The target is a nuclear transport factor 2 family protein from an unclassified Novosphingobium: MQDAYEIQQVINTYSQAASIGDWDRAVGTYLPDGVWAIPHLGMTLDGAEAIRAALVQFMDTMDYVLQLNTPALVTVTGDTARATSSIRESGKTKGKLQAFEYLGMYEDELVRTAQGWRFSERVFRGIGTSHFPMESGEAH

The starting design is an 89-residue minibinder: MRRVRIDIDVSISYVERYLKDYENEELKEKVKELLERAKEVIEKNPDKYALGVFLFFDIAIMVENLPPEEDEAVEELIRKYRKVLEEAE

Here is the predicted structure of the unmutated complex.
């Protein structure tokens, strides 16, 4: 019970921090050698520094991004855990009156540390995307 | 240690699936040429962080944000991708 709650808070922390551009806090949810993988694109980022740089570069192309996650299905085994959750991410690309939406699943592995639970790996599996016009190009 | 790993053949396959129903064969070939050029650049300098990140997000953005039937959208992607590769070279 306690572990599953803490793990959900790690997932929530990542989503909220990423949405407000707090990259130090977002990446702080990973181990320093944590991995972010996106298999359908053939891409793997090894280490928190690489993950941070990718997030910063993605946001440099966006006016805003908002990431929402579902409650996770959590399985704890001693000092390791697996979690699966769905994610909805919406945003707007700079210079376009067009918004986008990502739908996907995260498959997470976590490790208990002295500072709490941390991602050892996040795997993003894309389900779908859409785009739509916007009447305003400005973030609110 | 490598910070970004890209299996560019998987990335190329994903883009080609996205463009499968796209009817403008000339633009489709231009995209394919740029992806092969990206593969050559990455193979020469596989630890080049900026190219890996740009290729990842350009592929994701193309697949996730551009309708495949719009020539202008594909042309914008080609211009953006070409710029990314020029900056990496």
């Amino acid at each position: 019970m306690q572990d599953a709650y803490e793990i959900q808070q790690v997932i929530n922390t990542y989503s909220q921090a990423a949405s407000i551009g707090d990259w130090d806090r977002a990446v702080g949810t990973y181990l320093p050698d944590g991995v972010w993988a996106i298999p359908h694109l053939g891409m793997t980022l090894d280490g928190a520094e690489a993950i941070r740089a990718a997030l910063v570069q993605f946001m440099d192309t966006m006016d805003y991004v908002l990431q929402l996650n579902t409650p996770a299905l959590v399985t704890v085994t001693g000092d390791t855990a697996r979690a699966t959750s769905s994610i909805r991410e919406s945003g707007k690309t700079k210079g376009k009156l067009q918004a986008f939406e990502y739908l996907g699943m995260y498959e997470d592995e976590l490790v208990r540390t002295a500072q709490g639970w941390r991602f050892s790996e996040r795997v993003f599996r894309g389900i779908g995307t859409s785009h739509f016009p916007m009447e305003s190009g400005e973030a609110h | 240690m490598r910070r970004v790993r890209i299996d560019i053949d998987v990335s190329i396959s994903y883009v080609e699936r996205y463009l499968k129903d796209y009817e403008n064969e000339e633009l489709k070939e231009k995209v394919k040429e740029l992806l092969e050029r990206a593969k050559e650049v990455i193979e020469k300098n596989p630890d080049k962080y900026a190219l890996g990140v740009f290729l990842f997000f350009d592929i994701a953005i193309m697949v996730e944000n551009l309708p495949p039937e719009e020539d202008e959208a594909v042309e914008e992607l080609i211009r953006k991708y070409r710029k990314v590769l020029e900056e990496a070279e």

The site centres on an exposed target strand, Gly42 to Asp46, with which the binder's Arg3, Arg5 and Asp7 pair through backbone hydrogen bonds. Binder Val4, Ile6, Tyr14 and Phe56 cover the target's His40, Leu41, Met43 and Leu45, while the binder's third helix reaches target Ala54 and Thr129. All structures and binding effects described here are computational predictions, not experimental findings. Each mutant is compared with the parent sequence, the best design up to that point.

The predicted interface of R5H+S11L+A50Q is about as good as the parent's. In the binder's strand, His5 keeps the backbone bond to target Thr44 but gives up arginine's salt bridge to Asp46. Leu11 cannot repeat serine's hydrogen bond to the target's Leu41 backbone, and Gln50 only grazes the target helix. The binder shifts and its Ile6 leaves target Met43, apparently at little net cost.

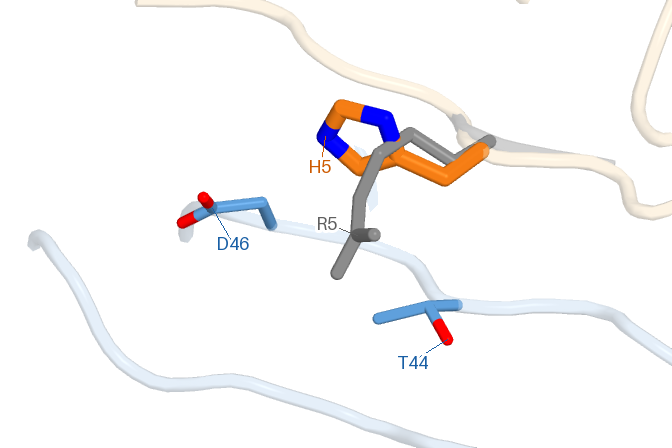
R5H beside target Thr44 and Asp46, with the old side chain in gray, the new one in orange and target residues in blue. Dashes in these pictures mark polar contacts in a single prediction; the discussion ignores those that don't recur across predictions.

With E64R, the binder likely ranks alongside the parent sequence. This third-helix position trades glutamate's contact with target Thr129 for arginine's with Tyr102, and binder Arg2 comes to rest on target Glu49. Reversing the charge does not by itself yield a gain.

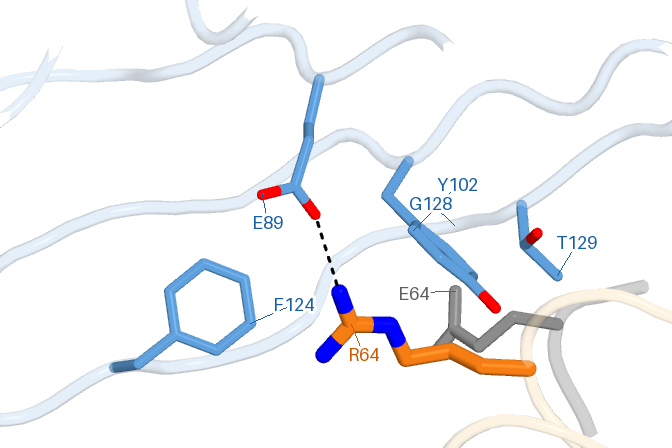
E64R with target Glu89, Tyr102 and Thr129.

Compared with the parent sequence, S11A+E64R+E70D shows a predicted gain in affinity. The binder repositions, and Arg64 now lies against target Phe58 and Tyr102, pairs with Glu89 and bonds through its backbone to His131. Asp70, in a loop, forms a salt bridge with target Lys96 that glutamate did not, while Ala11 gives up serine's hydrogen bond. Binder Phe57, Ile61 and Asn65 also engage target Met43, Phe58 and Thr93, respectively. Since E64R alone was neutral, the gain seems to need one or both of its companions. All three mutations are carried forward.

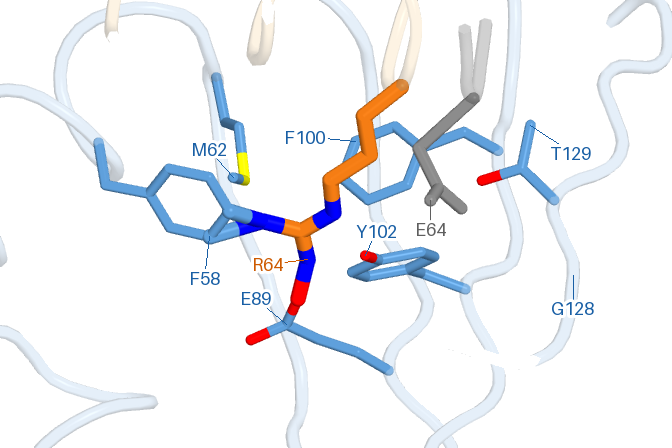
E64R among target Phe58, Glu89, Phe100 and Tyr102.

The V4Q+R5I+D58F mutant is predicted to bind more poorly. Polar Gln4 abandons the target's Leu45, which valine covered, and Ile5 retains only its backbone bond to Thr44. In the third helix, phenylalanine cannot replace the hydrogen bond from binder Asp58 to target Gln57. Contacts with target Tyr102 and Thr93 also lapse, so the cost may be spread across the interface.

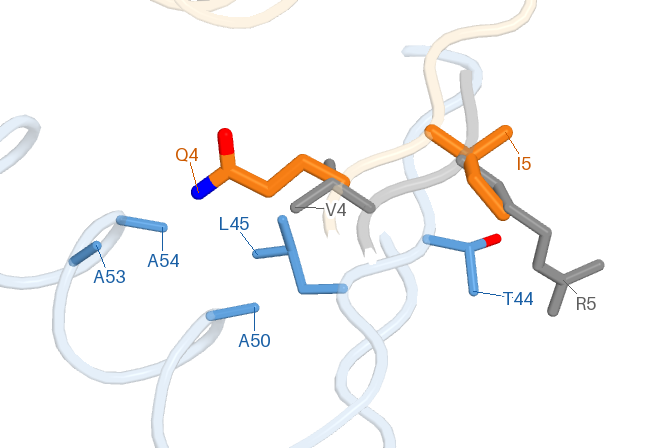
V4Q and R5I near target Thr44 and Leu45.

Against the target, R3K+I6V+M62G is expected to perform on par with the parent sequence. Lys3 preserves the bond to target Asp46, which is made by the backbone. The shorter Val6 only brushes target Met43, and binder position 62 has no lasting contact as either residue. Binder Arg64 gains a hydrogen bond to target Tyr102, while Asn65 loses its bond to Thr93.

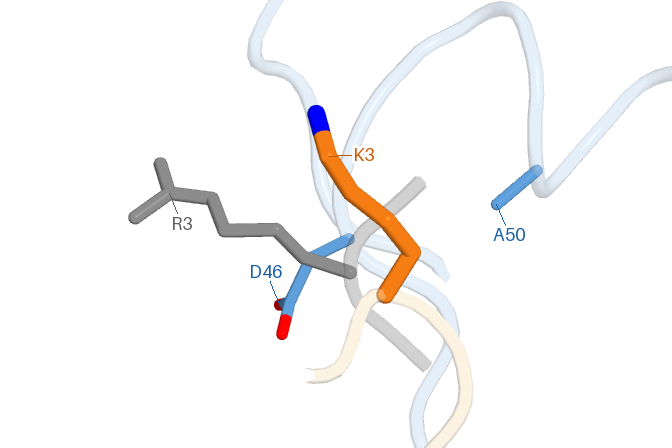
R3K near target Asp46 and Ala50.

The predicted interface of Y14Q+R64I is far worse than the parent's, and no reliable placement is found. Gln14 removes the first-helix ring that covered target His40 and Leu41. Isoleucine lacks the reach and charge with which binder Arg64 met target Phe58, Tyr102 and Glu89. Either loss could be responsible.

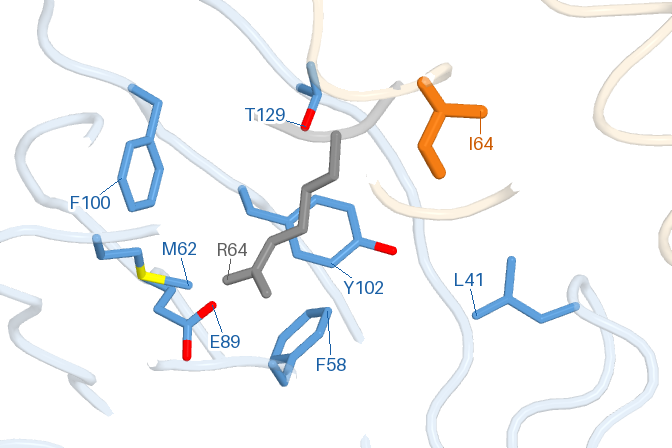
R64I laid onto the earlier pose, with target Phe58, Glu89 and Tyr102.

With D7S+F57D+Y81K, the binder likely ranks far below the parent sequence, and its position becomes uncertain. Binder Phe57 had rested on target Ile38, Met43 and Ala54, a nonpolar patch where a carboxylate would be costly to bury. That is a plausible cause, although Asp7 had paired with target Gly42 and its replacement may also matter. Binder Tyr81 had no stable contact.

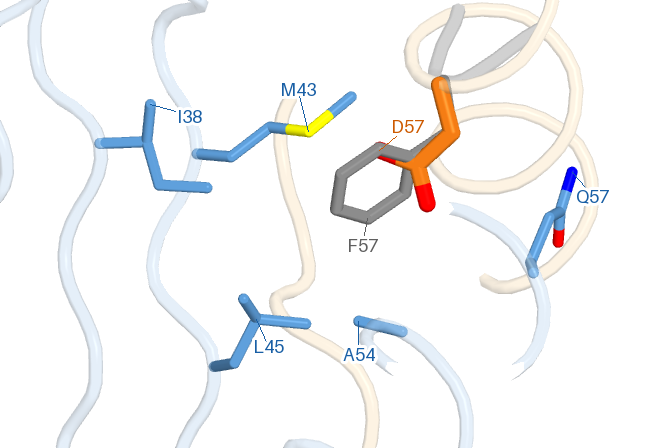
F57D laid onto the earlier pose, with target Ile38, Met43 and Ala54.

The binder carrying M1S shows essentially no change in predicted affinity. Neither terminal residue engages the target. The bond from binder Asn65 to target Thr93 disappears again, which suggests that it contributes little.

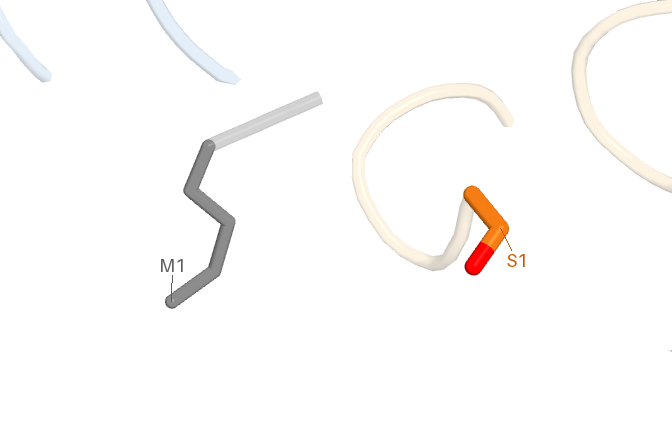
M1S with the old binder laid onto the new pose, and no target residue near enough to draw.

The V4S+R5E+F54N mutant shows poorer modelled binding. Ser4 still touches target Leu45 and adds a hydrogen bond to the Asp46 backbone, but binder Arg3 loses its own bond there. Glu5 stays paired with target Thr44, yet no longer leans on it and brings a negative charge near Asp46, a possible repulsion. Asn54 keeps phenylalanine's contacts with target Gln57, so the strand is the likelier source of the loss.

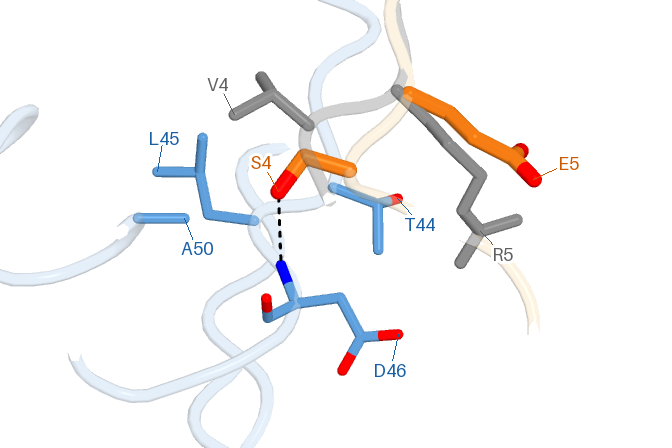
V4S and R5E beside target Thr44, Leu45 and Asp46.

Against the target, F56I+R64Q is predicted to perform worse than the parent sequence. Ile56 reaches target Met43, which phenylalanine had ceased to do, but binder Ile6 and Asp7 loosen against Met43 and Gly42. The shorter, neutral Gln64 merely skims target Tyr102 and Thr129. Losing arginine's aromatic contacts and salt bridge probably outweighs the new contact.

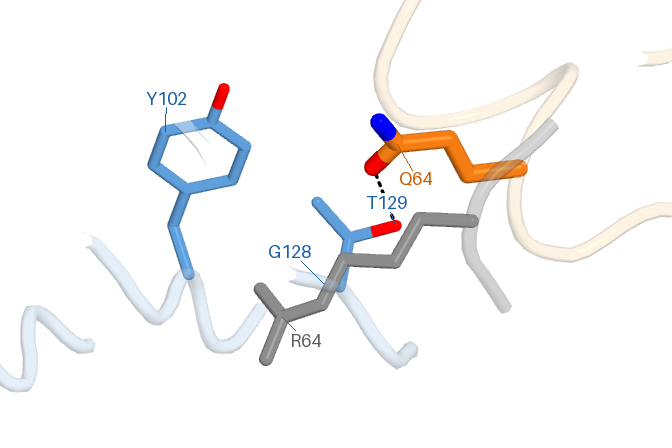
R64Q with the old binder laid onto the new pose, near target Tyr102 and Thr129.

The predicted interface of A11S+D70G is far worse than the parent's, with no dependable binding geometry. Serine returns beside target Leu41, and glycine removes the salt bridge to target Lys96 while making the binder's loop more flexible. Arg64 is retained, which supports the view that it relies on position 11, position 70 or both.

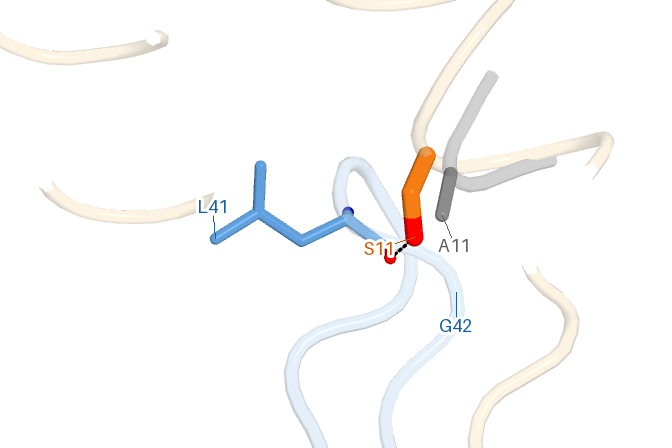
A11S beside target Leu41 and Gly42.

With M1R+F54M, the binder likely ranks above the parent sequence. Arg1 stays clear of the target, as methionine did. Met54 gives up phenylalanine's packing and backbone bond with target Gln57, and binder Asn65 loses a bond to target His131. These contacts do not explain the improvement. Both mutations are kept.

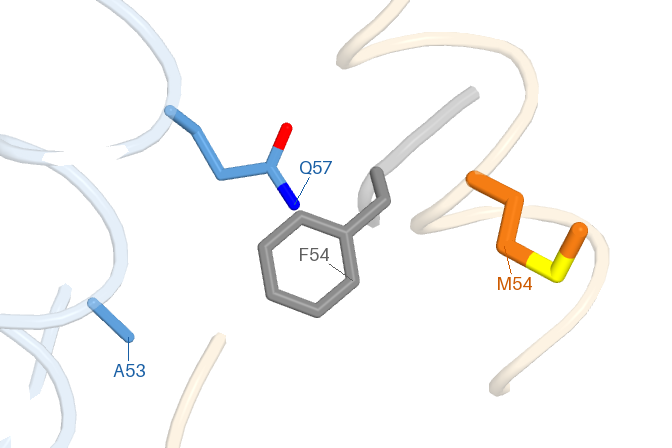
F54M near target Ala53 and Gln57.

Compared with the parent sequence, I6V+L66A+A73P shows a predicted gain in affinity. Val6 maintains the contact with target Met43. In the binder's loop, Ala66 keeps its backbone bond to target His131 but no longer presses on Lys96, which Pro73 in the fourth helix now grazes. Binder Arg64 exchanges its salt bridge to target Glu89 for hydrogen bonds to Thr61 and the Phe58 backbone. A smaller residue and a rigid proline may help this region settle, although no mutation is isolated. All three enter the parent sequence.

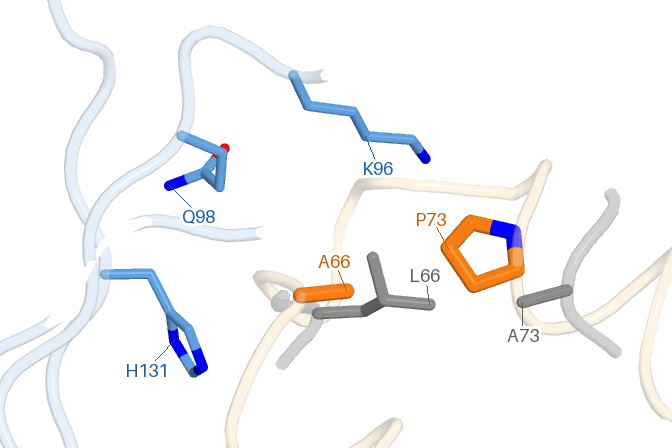
L66A and A73P near target Lys96, Gln98 and His131.

The V4S+D7S+R64W mutant shows far poorer predicted binding and cannot be placed with confidence. Binder Arg64 had lain against target Met62, Phe100 and Tyr102 while bonding to Phe58 and Thr61, a combination that a bulky, rigid indole is unlikely to reproduce. The two serines also alter the strand's contacts with target Leu45 and Gly42, so the cause remains unresolved.

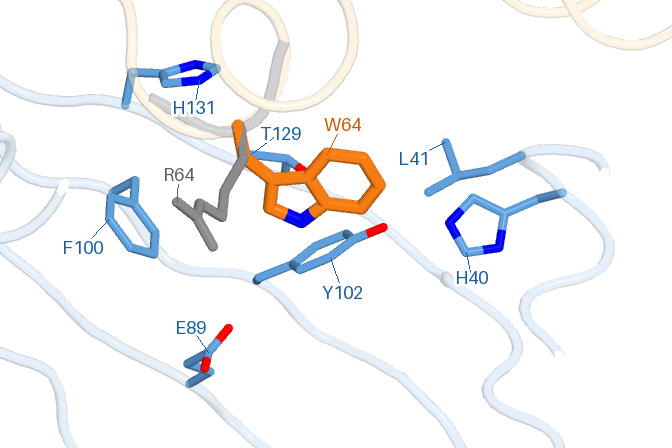
R64W laid onto the earlier pose, with target Phe100, Tyr102 and His131.

Against the target, A60L is expected to perform far worse than the parent sequence. Alanine in the third helix fits against target Leu41, and leucine reaches Phe58 as well. However, binder Arg64 loses its hydrogen bonds to target Phe58 and Thr61 and its contact with Met62. This single mutation thus appears to crowd a tight spot, adding nonpolar contact at the expense of the arginine one turn away.

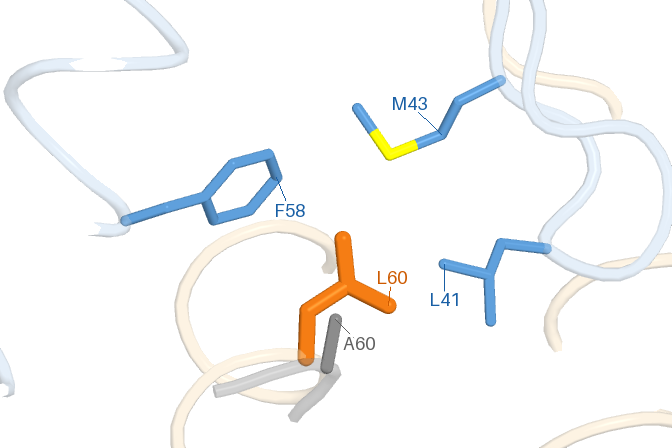
A60L among target Leu41, Met43 and Phe58.

The predicted interface of V6N+V10H+P68S is far worse than the parent's, and the placement is unreliable. The binder's valines had covered target Met43 and Gly42. Asparagine brings polarity to the former, and histidine brings bulk to a close approach against glycine. Either could disturb strand pairing, while Ser68 frees a loop proline that lightly touched target His131.

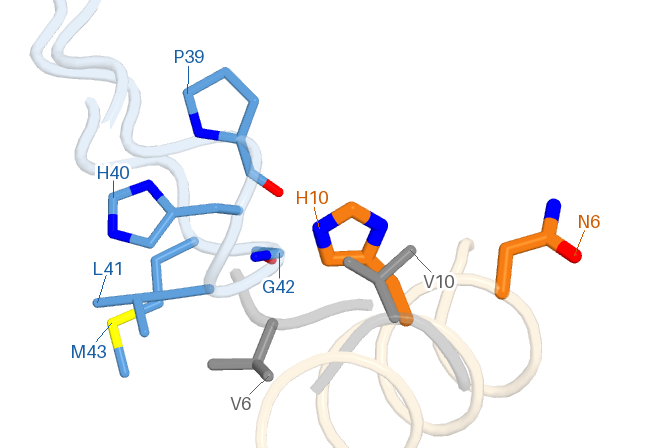
V6N and V10H laid onto the earlier pose, with target Leu41, Gly42 and Met43.

With R5L+D7S+A11R, the binder likely ranks far below the parent sequence, with no trustworthy pose. Leu5 cannot form arginine's salt bridge to target Asp46, and Arg11 puts a long, charged side chain beside target Leu41. Ser7 again replaces the aspartate at target Gly42. Every mutant containing D7S fares badly, but it is never tested alone.

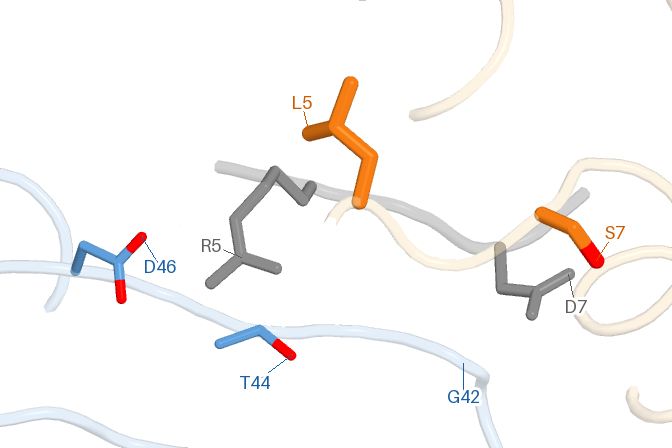
R5L and D7S laid onto the earlier pose, with target Gly42, Thr44 and Asp46.

The binder carrying F56Y+P67A+D70Y shows a large predicted loss of affinity and no well-defined position. Tyr56 adds a hydroxyl near the nonpolar target Met43. Ala67 removes a proline that rested on target Gln98 and His131 and probably shaped the loop, and Tyr70 removes the negative charge near target Lys96. Their effects cannot be separated.

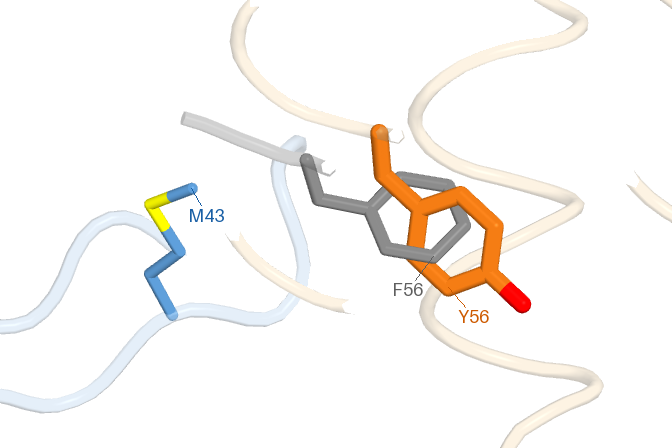
F56Y laid onto the earlier pose, beside target Met43.

The E69S mutant shows better predicted binding. Neither glutamate nor serine at this loop position holds a contact with the target, so any benefit is presumably indirect, perhaps through loop shape or local charge. The mutation is retained.

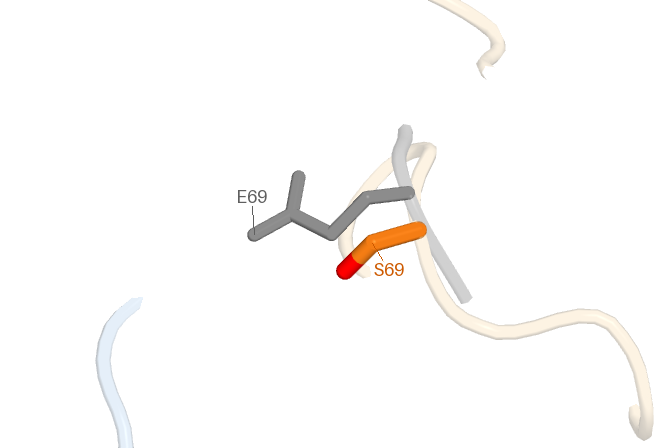
E69S, with no target residue near enough to draw.

The best design overall combines M1R+I6V+S11A+F54M+E64R+L66A+E69S+E70D+A73P. It is predicted to bind far better than the starting design, with a confidently modelled interface, and its sequence is: RRRVRVDIDVAISYVERYLKDYENEELKEKVKELLERAKEVIEKNPDKYALGVMLFFDIAIMVRNAPPSDDEPVEELIRKYRKVLEEAE

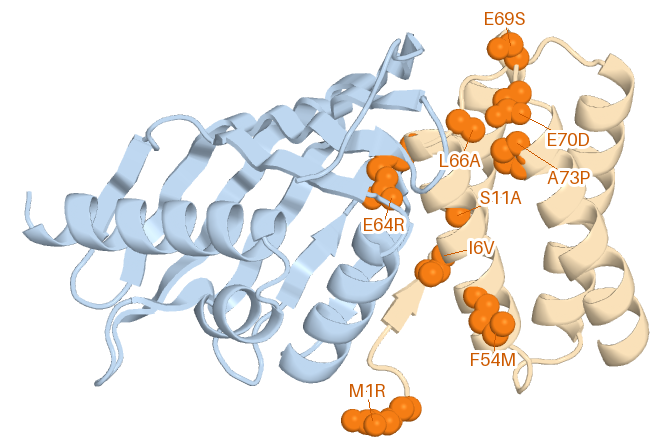
The final complex, with the target in pale blue, the binder in pale orange and side chains that differ from the start as orange spheres.

The predictions favor a binder that pairs with the target's Gly42 to Asp46 strand through its own positions 3, 5 and 7. Backbone bonds carry this pairing, supported by nonpolar Val4 on target Leu45 and by Arg5, whose salt bridge to Asp46 seems useful but dispensable. The neighbouring nonpolar surface suits a compact Val10 at target Gly42, an aromatic Tyr14 over His40 and Leu41, and the binder's Phe57 and Ile61 against the patch formed by Met43, Ala54 and Phe58. Binder position 60 should stay small.

At position 64, the models favor arginine, whose long stem lies on target Met62 and Phe100 while its tip bonds to Thr61 and the Phe58 backbone. Its advantage appears only in company, here with Ala11 and Asp70. Beyond it, the binder's backbone bonds to target His131, Pro67 rests on Gln98 and His131, and acidic Asp70 and Glu72 meet Lys96.

The clearest thing to avoid is added bulk at position 60. Mutants that put polar or charged groups on the nonpolar patch, replace Asp7 or Arg64, or remove the loop's prolines or Asp70 are also disfavored in the predictions, although that evidence comes from combined mutations.